Client: The target is a FeoA family protein from Hippea: MKLTNGEVGKSYIVASIDGGCIAKDRILKLGIIPGSTITIKRKAPLRGPFMVEVNGSDVVLGRGIASKIAIVEIK

The starting antibody Fv, numbered sequentially along each chain: VH: EVQLVESGGGLVQPGGSLRLSCAASGFTFSNHAIHWVRQAPGKGLEWVASIKPKYGTTYYADSVKGRFTISADTSKNTAYLQMNSLRAEDTAVYYCARNFGGSLLDYWGQGTLVTVSS VL: DIQMTQSPSSLSASVGDRVTITCRASQSGLIFAAWYQQKPGKAPKLLIYSNDYLQSGVPSRFSGSRSGTDFTLTISSLQPEDFATYYCQQLNRNPPTFGQGTKVEIK

Folding the sequences together gives this model.
Amino acid sequence: MKLTNGEVGKSYIVASIDGGCIAKDRILKLGIIPGSTITIKRKAPLRGPFMVEVNGSDVVLGRGIASKIAIVEIK
Amino acid sequence: EVQLVESGGGLVQPGGSLRLSCAASGFTFSNHAIHWVRQAPGKGLEWVASIKPKYGTTYYADSVKGRFTISADTSKNTAYLQMNSLRAEDTAVYYCARNFGGSLLDYWGQGTLVTVSS
Amino acid sequence: DIQMTQSPSSLSASVGDRVTITCRASQSGLIFAAWYQQKPGKAPKLLIYSNDYLQSGVPSRFSGSRSGTDFTLTISSLQPEDFATYYCQQLNRNPPTFGQGTKVEIK
């Protein structure tokens, strides 16, 4: 599933990063790599941005970027 | 340029103490966990401790819990490893490394040698 | 903890050889690995992360792959500077856990 479908307050493992080279590079530079844990802290309404926790820091992601991040549930 | 420089290693007797420093530059220090990883002579890599400087959260390997304390001073971009009650098996090169994503260690210092011997 | 079992422990190879090193994770599921190179007296250097992502500045003769719980580092044509010890690491969980290392020696 995509990060945009994740639940606030839940943590996930990043499974893959989709999209072109520019989008992928931007996502990787934020420390979001396949294998990372990502926690959704807030979703703004009406197609607004996401606040996530990665590497102990809060990061704001636009919906377009968030839709390129595939996630899986942590067992 | 990302750099990590360890210092404070040396020769110490069993039961002694030593404090290692990891001076960081070229990145926003508070945004990255810092790990200490050691390597005994001729052996593999063993994780020792980590700190998330932004929140002060610390983690330790079972082999060092209660003896080692990791800390950070964000104003100096420096992490520390206070090592107490040292044992012969703590003899190793100690590296500090930057966490980037997941448990990935993308940049490492050159290491500092700690020798615990009578 | 996810344990990483690395093989072989050492190998001898010649310049130009294709070299393959394997690491196996102790748990099933979606696991990601990194690979590090370490030369004598030097710190480990990151080569590959997230199974098959090449770190910036690393030559393209290095590649990584995953098949199930098996992770492979491949050097397509071994160069003189590639004689070193290689470590795998799992990326999914803290603490980081490392394979035991594979020493690549000149034949």

Consultant: None of these binders has been made or tested, so every structure and binding effect here is a prediction.

Client: What happens with heavy Tyr55 to Arg and light Asn92 to Met?

Consultant: Predicted stability is about unchanged. In CDR-L3, Met92 packs on target Ile13, which Asn only grazed. In CDR-H2, Arg55 gives up tyrosine's packing on target Gly56 and brings positive charge near target Lys41. The effects may cancel. The parent sequence, meaning the best so far, changes only when a variant improves on it.

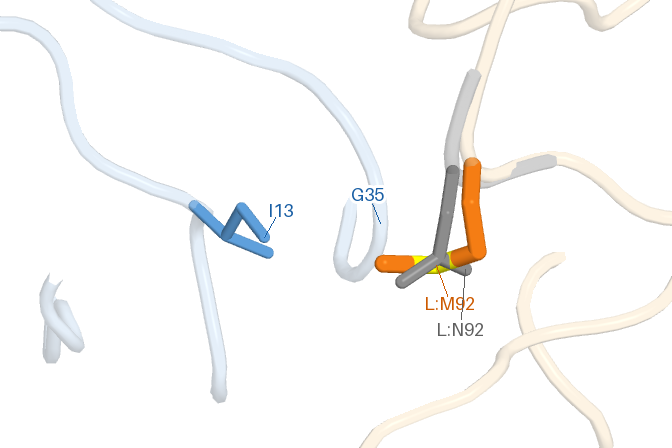
Light Asn92 to Met near target Ile13 and Gly35, with the old side chain gray, the new one orange and target residues blue. The close-ups each come from a single predicted structure, whose polar contacts are dashed; the text follows the consensus of the predictions, so the two can differ.

Client: And heavy Ser30 to Gly with heavy Gly101 to Leu?

Consultant: They are predicted to destabilize the complex greatly, leaving no reliable binding arrangement. Ser30 in CDR-H1 brushed target Ser57, while Gly101 in CDR-H3 lay near target Gly31, Ile33, Ser36 and Asn55. Leucine may not fit there, though either edit could be responsible.

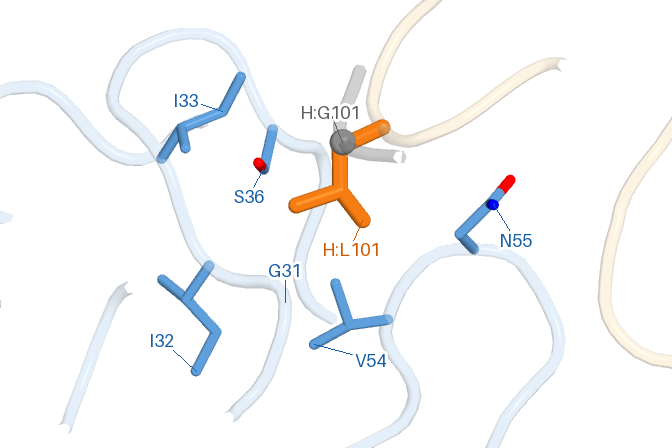
Heavy Gly101 to Leu near target Gly31, Ile33, Ser36 and Asn55.

Client: How about light Tyr49 to Phe and light Ser50 to Lys?

Consultant: This variant is also predicted to destabilize the complex severely. Framework Tyr49 packed on target Ile33, and Ser50 in CDR-L2 sat against target Pro34, hydrogen-bonding to its backbone. The new geometry is uncertain, but lysine seems too long to replace that serine.

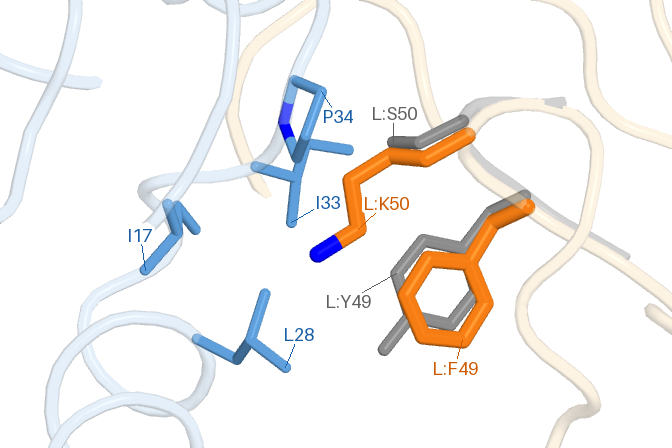
Light Tyr49 to Phe and Ser50 to Lys, laid onto the parent's pose near target Ile33 and Pro34.

Client: Heavy Lys54 to Asn?

Consultant: The prediction is essentially neutral. This CDR-H2 lysine only skims target Gly56, Ser57 and Asp58, and asparagine skims the first two, so little is at stake in this parent.

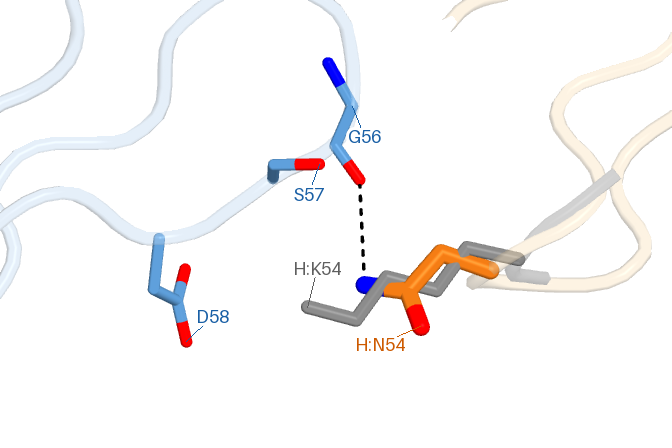
Heavy Lys54 to Asn near target Gly56, Ser57 and Asp58.

Client: What about heavy Gly102 to Asp with light Leu91 to Ile?

Consultant: No real change in stability is predicted. In CDR-H3, Asp102 packs on target Ser36 and Thr37 and hydrogen-bonds to the latter, where glycine made only fleeting contact. Position 91 in CDR-L3 stays loosely engaged. Heavy Phe100 loses its backbone hydrogen bond to target Asn55, perhaps offsetting the gain.

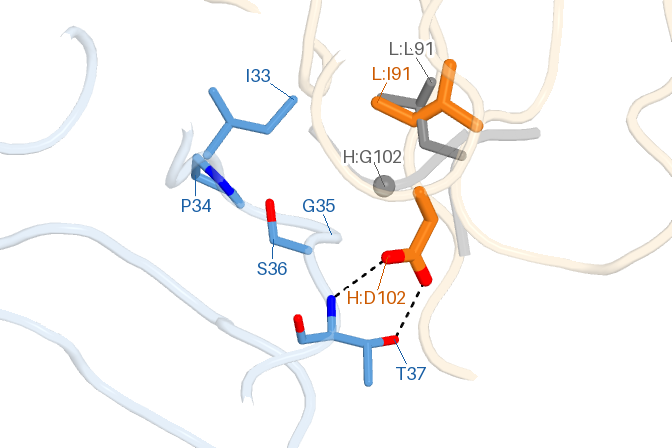
Heavy Gly102 to Asp and light Leu91 to Ile along target Ile33 through Thr37.

Client: Light Ser50 to Ile, on its own?

Consultant: That single edit is predicted to destabilize the complex sharply, and no dependable pose emerges. Isoleucine lacks the hydroxyl that bonded to the target Pro34 backbone. Like lysine, it is also bulkier, suggesting this spot needs something small and polar.

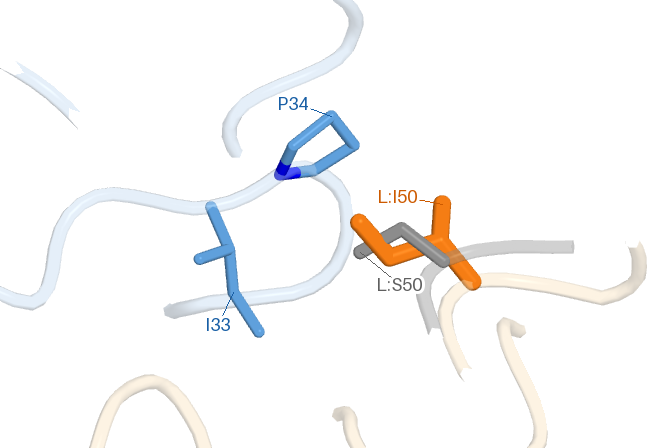
Light Ser50 to Ile beside target Ile33 and Pro34.

Client: Light Phe32 to Trp with light Leu91 to Tyr?

Consultant: The pair is predicted to stabilize the complex, and joins the parent sequence. In CDR-L1, Trp32 keeps phenylalanine's packing on target Pro34 and Gly35 and trades Ala15 for Ile13. Tyr91 packs on target Ile33 and Gly35 and hydrogen-bonds to the Pro34 backbone, all barely reached by leucine. Broad rings plausibly suit this stretch, where glycine leaves the backbone exposed. Heavy Lys52 also gains a salt bridge to target Glu53, and heavy Ala33 a backbone hydrogen bond with target Asn55.

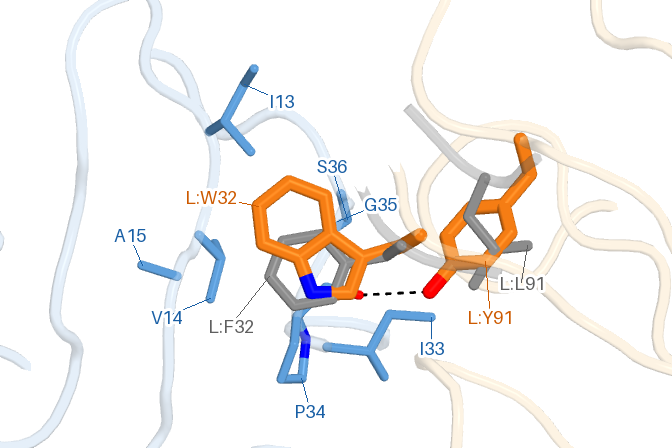
Light Phe32 to Trp and Leu91 to Tyr near target Ile13, Ile33, Pro34 and Gly35.

Client: Heavy Asn99 to Asp and heavy Gly101 to Arg?

Consultant: These CDR-H3 edits are predicted to destabilize the complex drastically, with no trustworthy pose. Asn99 lay near target Asn55, and the Gly101 backbone hydrogen-bonded to it. As with leucine, a large side chain at 101 may crowd the site, although neither substitution appears alone.

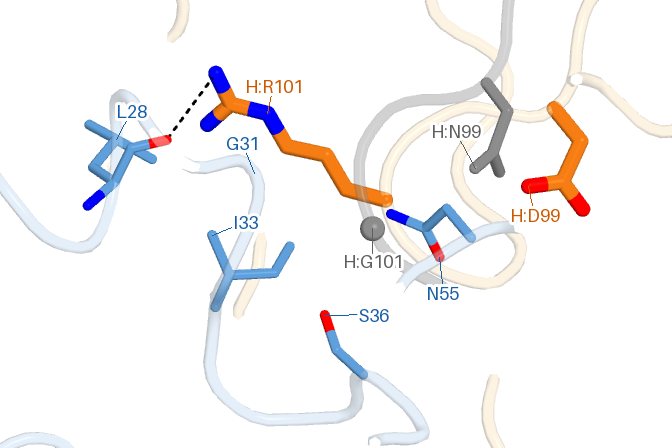
Heavy Asn99 to Asp and Gly101 to Arg near target Gly31, Ile33 and Asn55.

Client: What does light Tyr49 to Lys do?

Consultant: It is predicted to destabilize the complex. Lysine packs on target Leu28 instead of Ile33. Despite a few new contacts elsewhere, a flexible, charged chain seems a poor substitute for a ring on this hydrophobic patch.

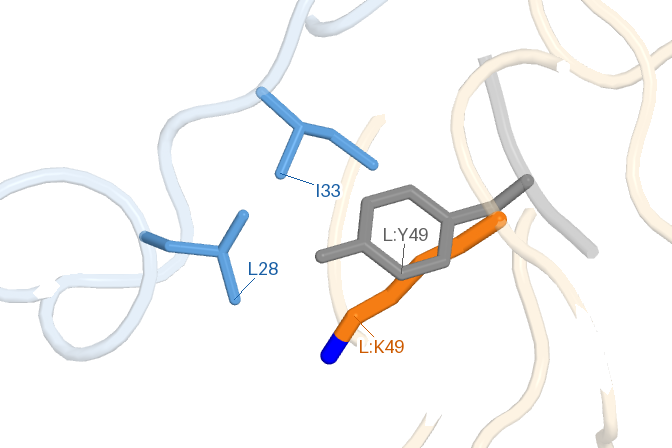
Light Tyr49 to Lys near target Leu28 and Ile33.

Client: Heavy Lys52 to Arg with light Trp32 to Phe?

Consultant: Together they are predicted to destabilize the complex greatly. In CDR-H2, Arg52 keeps the salt bridge to target Glu53 but loses lysine's packing on Gly56. Phe32 retreats from target Ile13 to Ala15, and heavy Ala33 loses its bond with target Asn55. Preserving the charge is apparently not enough.

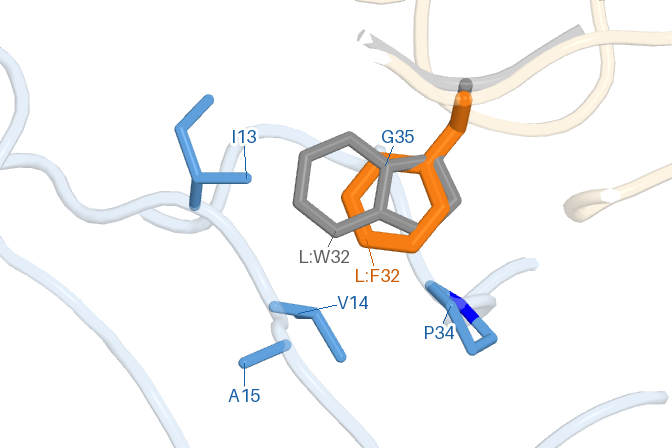
Light Trp32 to Phe near target Ile13, Ala15, Pro34 and Gly35.

Client: And heavy Ser103 to Pro with light Trp32 to Phe?

Consultant: This is predicted to destabilize the complex too, though less severely. Neither residue at 103, in CDR-H3, steadily touches the target, while Phe32 again gives up target Ile13. The smaller ring is a likely cause, but proline could also alter the loop.

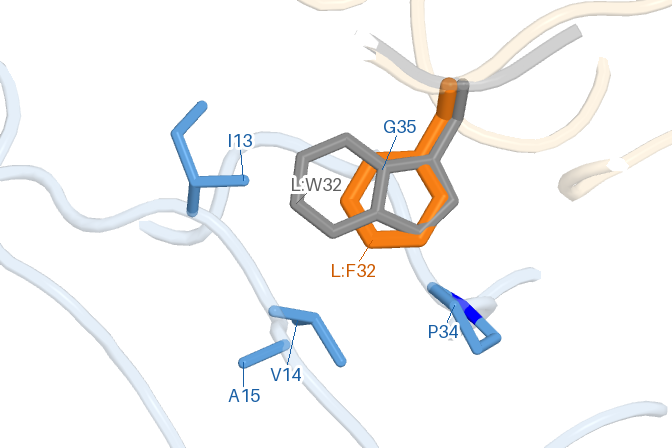
Light Trp32 to Phe beside target Ile13, Ala15 and Pro34.

Client: Heavy Lys54 to Asn with light Trp32 to Ile?

Consultant: The variant is predicted to destabilize the complex substantially. Ile32 retains target Pro34 and Gly35 but misses Ile13. In this parent, Lys54 forms a salt bridge with target Asp58, which asparagine cannot, so the previously neutral edit may now carry a cost.

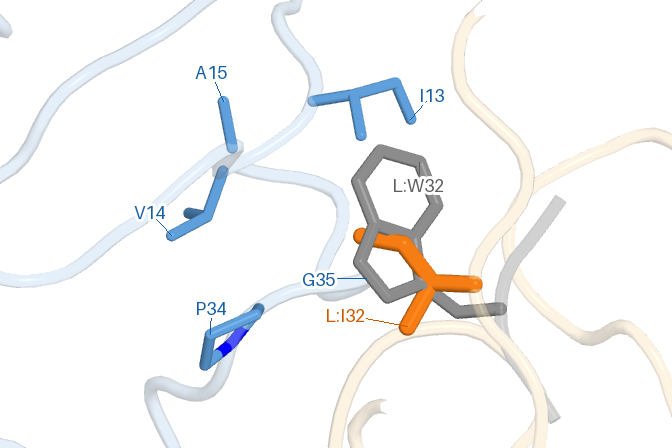
Light Trp32 to Ile near target Ile13, Pro34 and Gly35.

Client: Heavy Pro53 to Ala and heavy Phe100 to Gly?

Consultant: They are predicted to destabilize the complex. Position 53 in CDR-H2 has no steady contact either way. Phe100 in CDR-H3 covered target Gly31 and Ile33, which glycine hardly reaches. Lost hydrophobic packing is a reasonable explanation, though both edits may also loosen their loops.

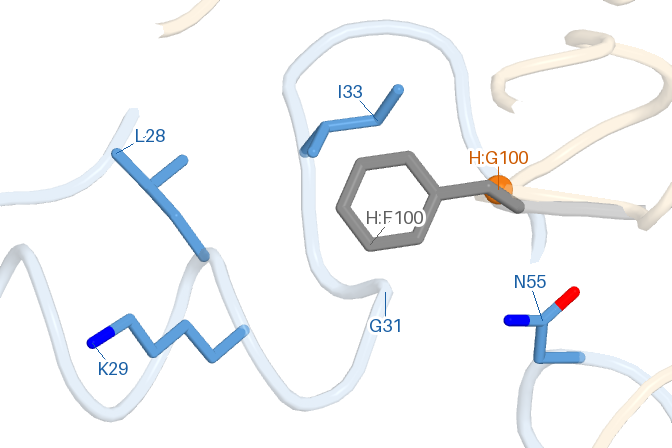
Heavy Phe100 to Gly near target Gly31, Ile33 and Asn55.

Client: Heavy Gly102 to Ser?

Consultant: Serine is predicted to stabilize the complex, and enters the parent sequence. Glycine merely brushed target Ser36; serine packs on it and hydrogen-bonds to it and to the Thr37 backbone. Heavy Tyr55 also engages target Asp58. Aspartate reached this polar strand too, but with a different parent and a second edit, so serine's advantage over it is uncertain.

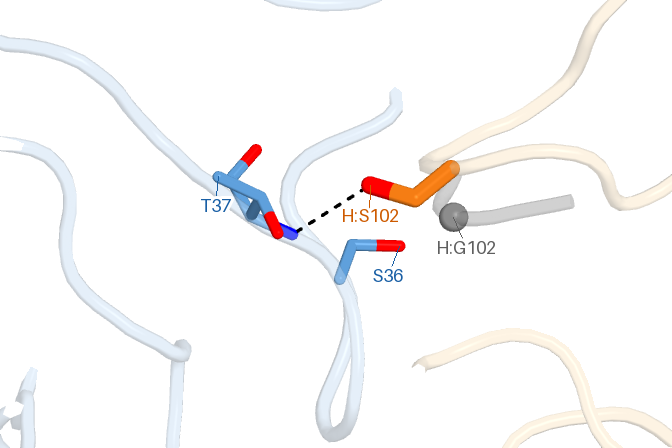
Heavy Gly102 to Ser beside target Ser36 and Thr37.

Client: Heavy Ser30 to Thr with heavy Asn99 to Gln?

Consultant: Both are carried forward, as the combination is predicted to stabilize the complex. Thr30 makes a backbone hydrogen bond to target Ser57, which serine only approached. Gln99 swaps asparagine's hydrogen bond to target Asn55 for packing. Heavy His32 and Gly101 add contacts with that same residue, suggesting a snugger fit around its loop, though the credit cannot be divided.

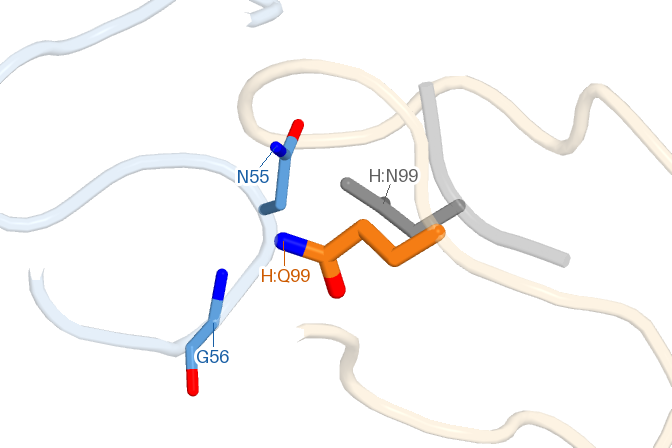
Heavy Asn99 to Gln near target Asn55 and Gly56.

Client: On this parent, what about heavy Lys52 to Arg with light Trp32 to Phe?

Consultant: Once more they are predicted to destabilize the complex greatly. This time Arg52 keeps target Gly56 but loses the Glu53 salt bridge, and Phe32 again loses target Ile13. Heavy Thr30, His32 and Tyr55 shed contacts too. Arginine seems unable to fill both of lysine's roles at once.

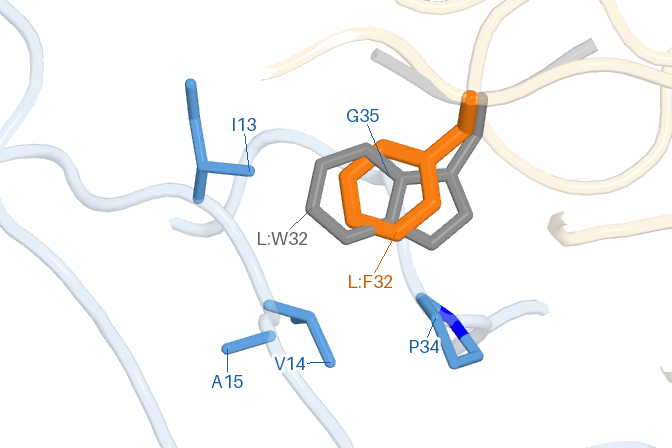
Light Trp32 to Phe facing target Ile13, Ala15, Pro34 and Gly35.

Client: Heavy Asn31 to Arg and heavy Phe100 to Leu?

Consultant: They are predicted to destabilize the complex severely, which the edited residues' own contacts do not explain. Position 31 in CDR-H1 stays peripheral, and Leu100 keeps target Gly31 and Ile33 while adding Leu28. The trouble may be indirect: heavy His32 and Ala33 let go of target Asn55, and heavy Lys52 loses its salt bridge.

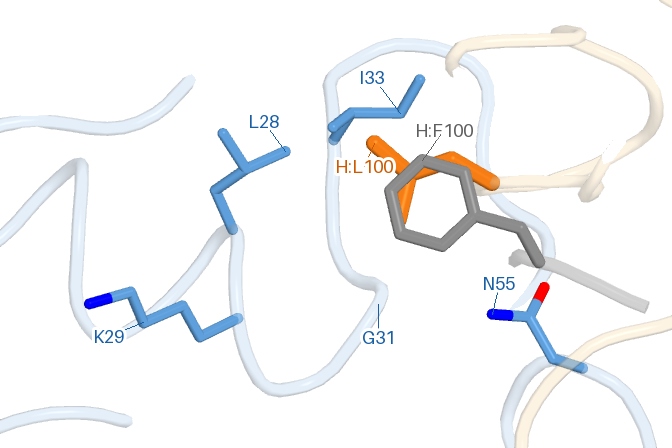
Heavy Phe100 to Leu near target Leu28, Gly31 and Ile33.

Client: Which design comes out best overall?

Consultant: The one combining light Phe32 to Trp and Leu91 to Tyr with heavy Ser30 to Thr, Asn99 to Gln and Gly102 to Ser. These edits are predicted to stabilize the complex greatly relative to the start, with a confidently modelled interface.

Its sequence is: VH: EVQLVESGGGLVQPGGSLRLSCAASGFTFTNHAIHWVRQAPGKGLEWVASIKPKYGTTYYADSVKGRFTISADTSKNTAYLQMNSLRAEDTAVYYCARQFGSSLLDYWGQGTLVTVSS VL: DIQMTQSPSSLSASVGDRVTITCRASQSGLIWAAWYQQKPGKAPKLLIYSNDYLQSGVPSRFSGSRSGTDFTLTISSLQPEDFATYYCQQYNRNPPTFGQGTKVEIK

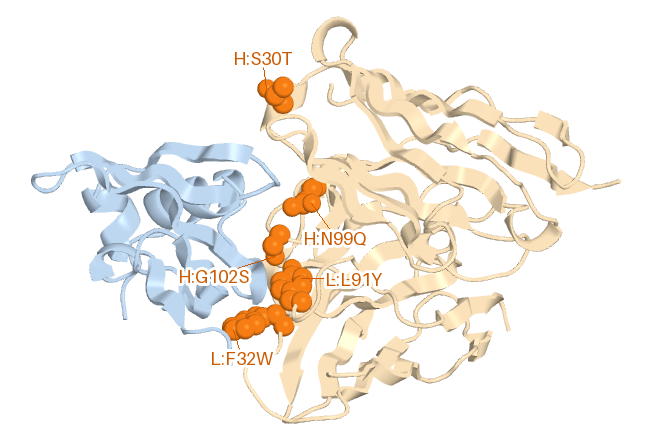
The whole final complex, with the target pale blue, the binder pale orange and side chains that differ from the start as orange spheres.

Client: What does this target want from a binder?

Consultant: The predictions favor aromatic cover over target Gly31 through Gly35, from heavy Phe100 and light Tyr49, Tyr91 and Trp32, with the tryptophan extending to target Ile13. They favor small hydroxyl side chains beside that stretch: light Ser50 for the target Pro34 backbone, and heavy Ser102 for target Ser36 and Thr37.

Around target Asn55, they favor backbone hydrogen bonds from heavy Ala33 and Gly101, with packing from heavy His32 and Gln99. Nearby, heavy Lys52 pairs with target Glu53, heavy Thr30 bonds to target Ser57, and heavy Tyr55 bonds to target Lys41 and Asp58.

The clearest things to avoid are bulk at light 50 and lysine at light 49. On evidence from paired edits, the predictions also disfavor large side chains at heavy 101, arginine at heavy 52, and smaller side chains at light 32 or heavy 100.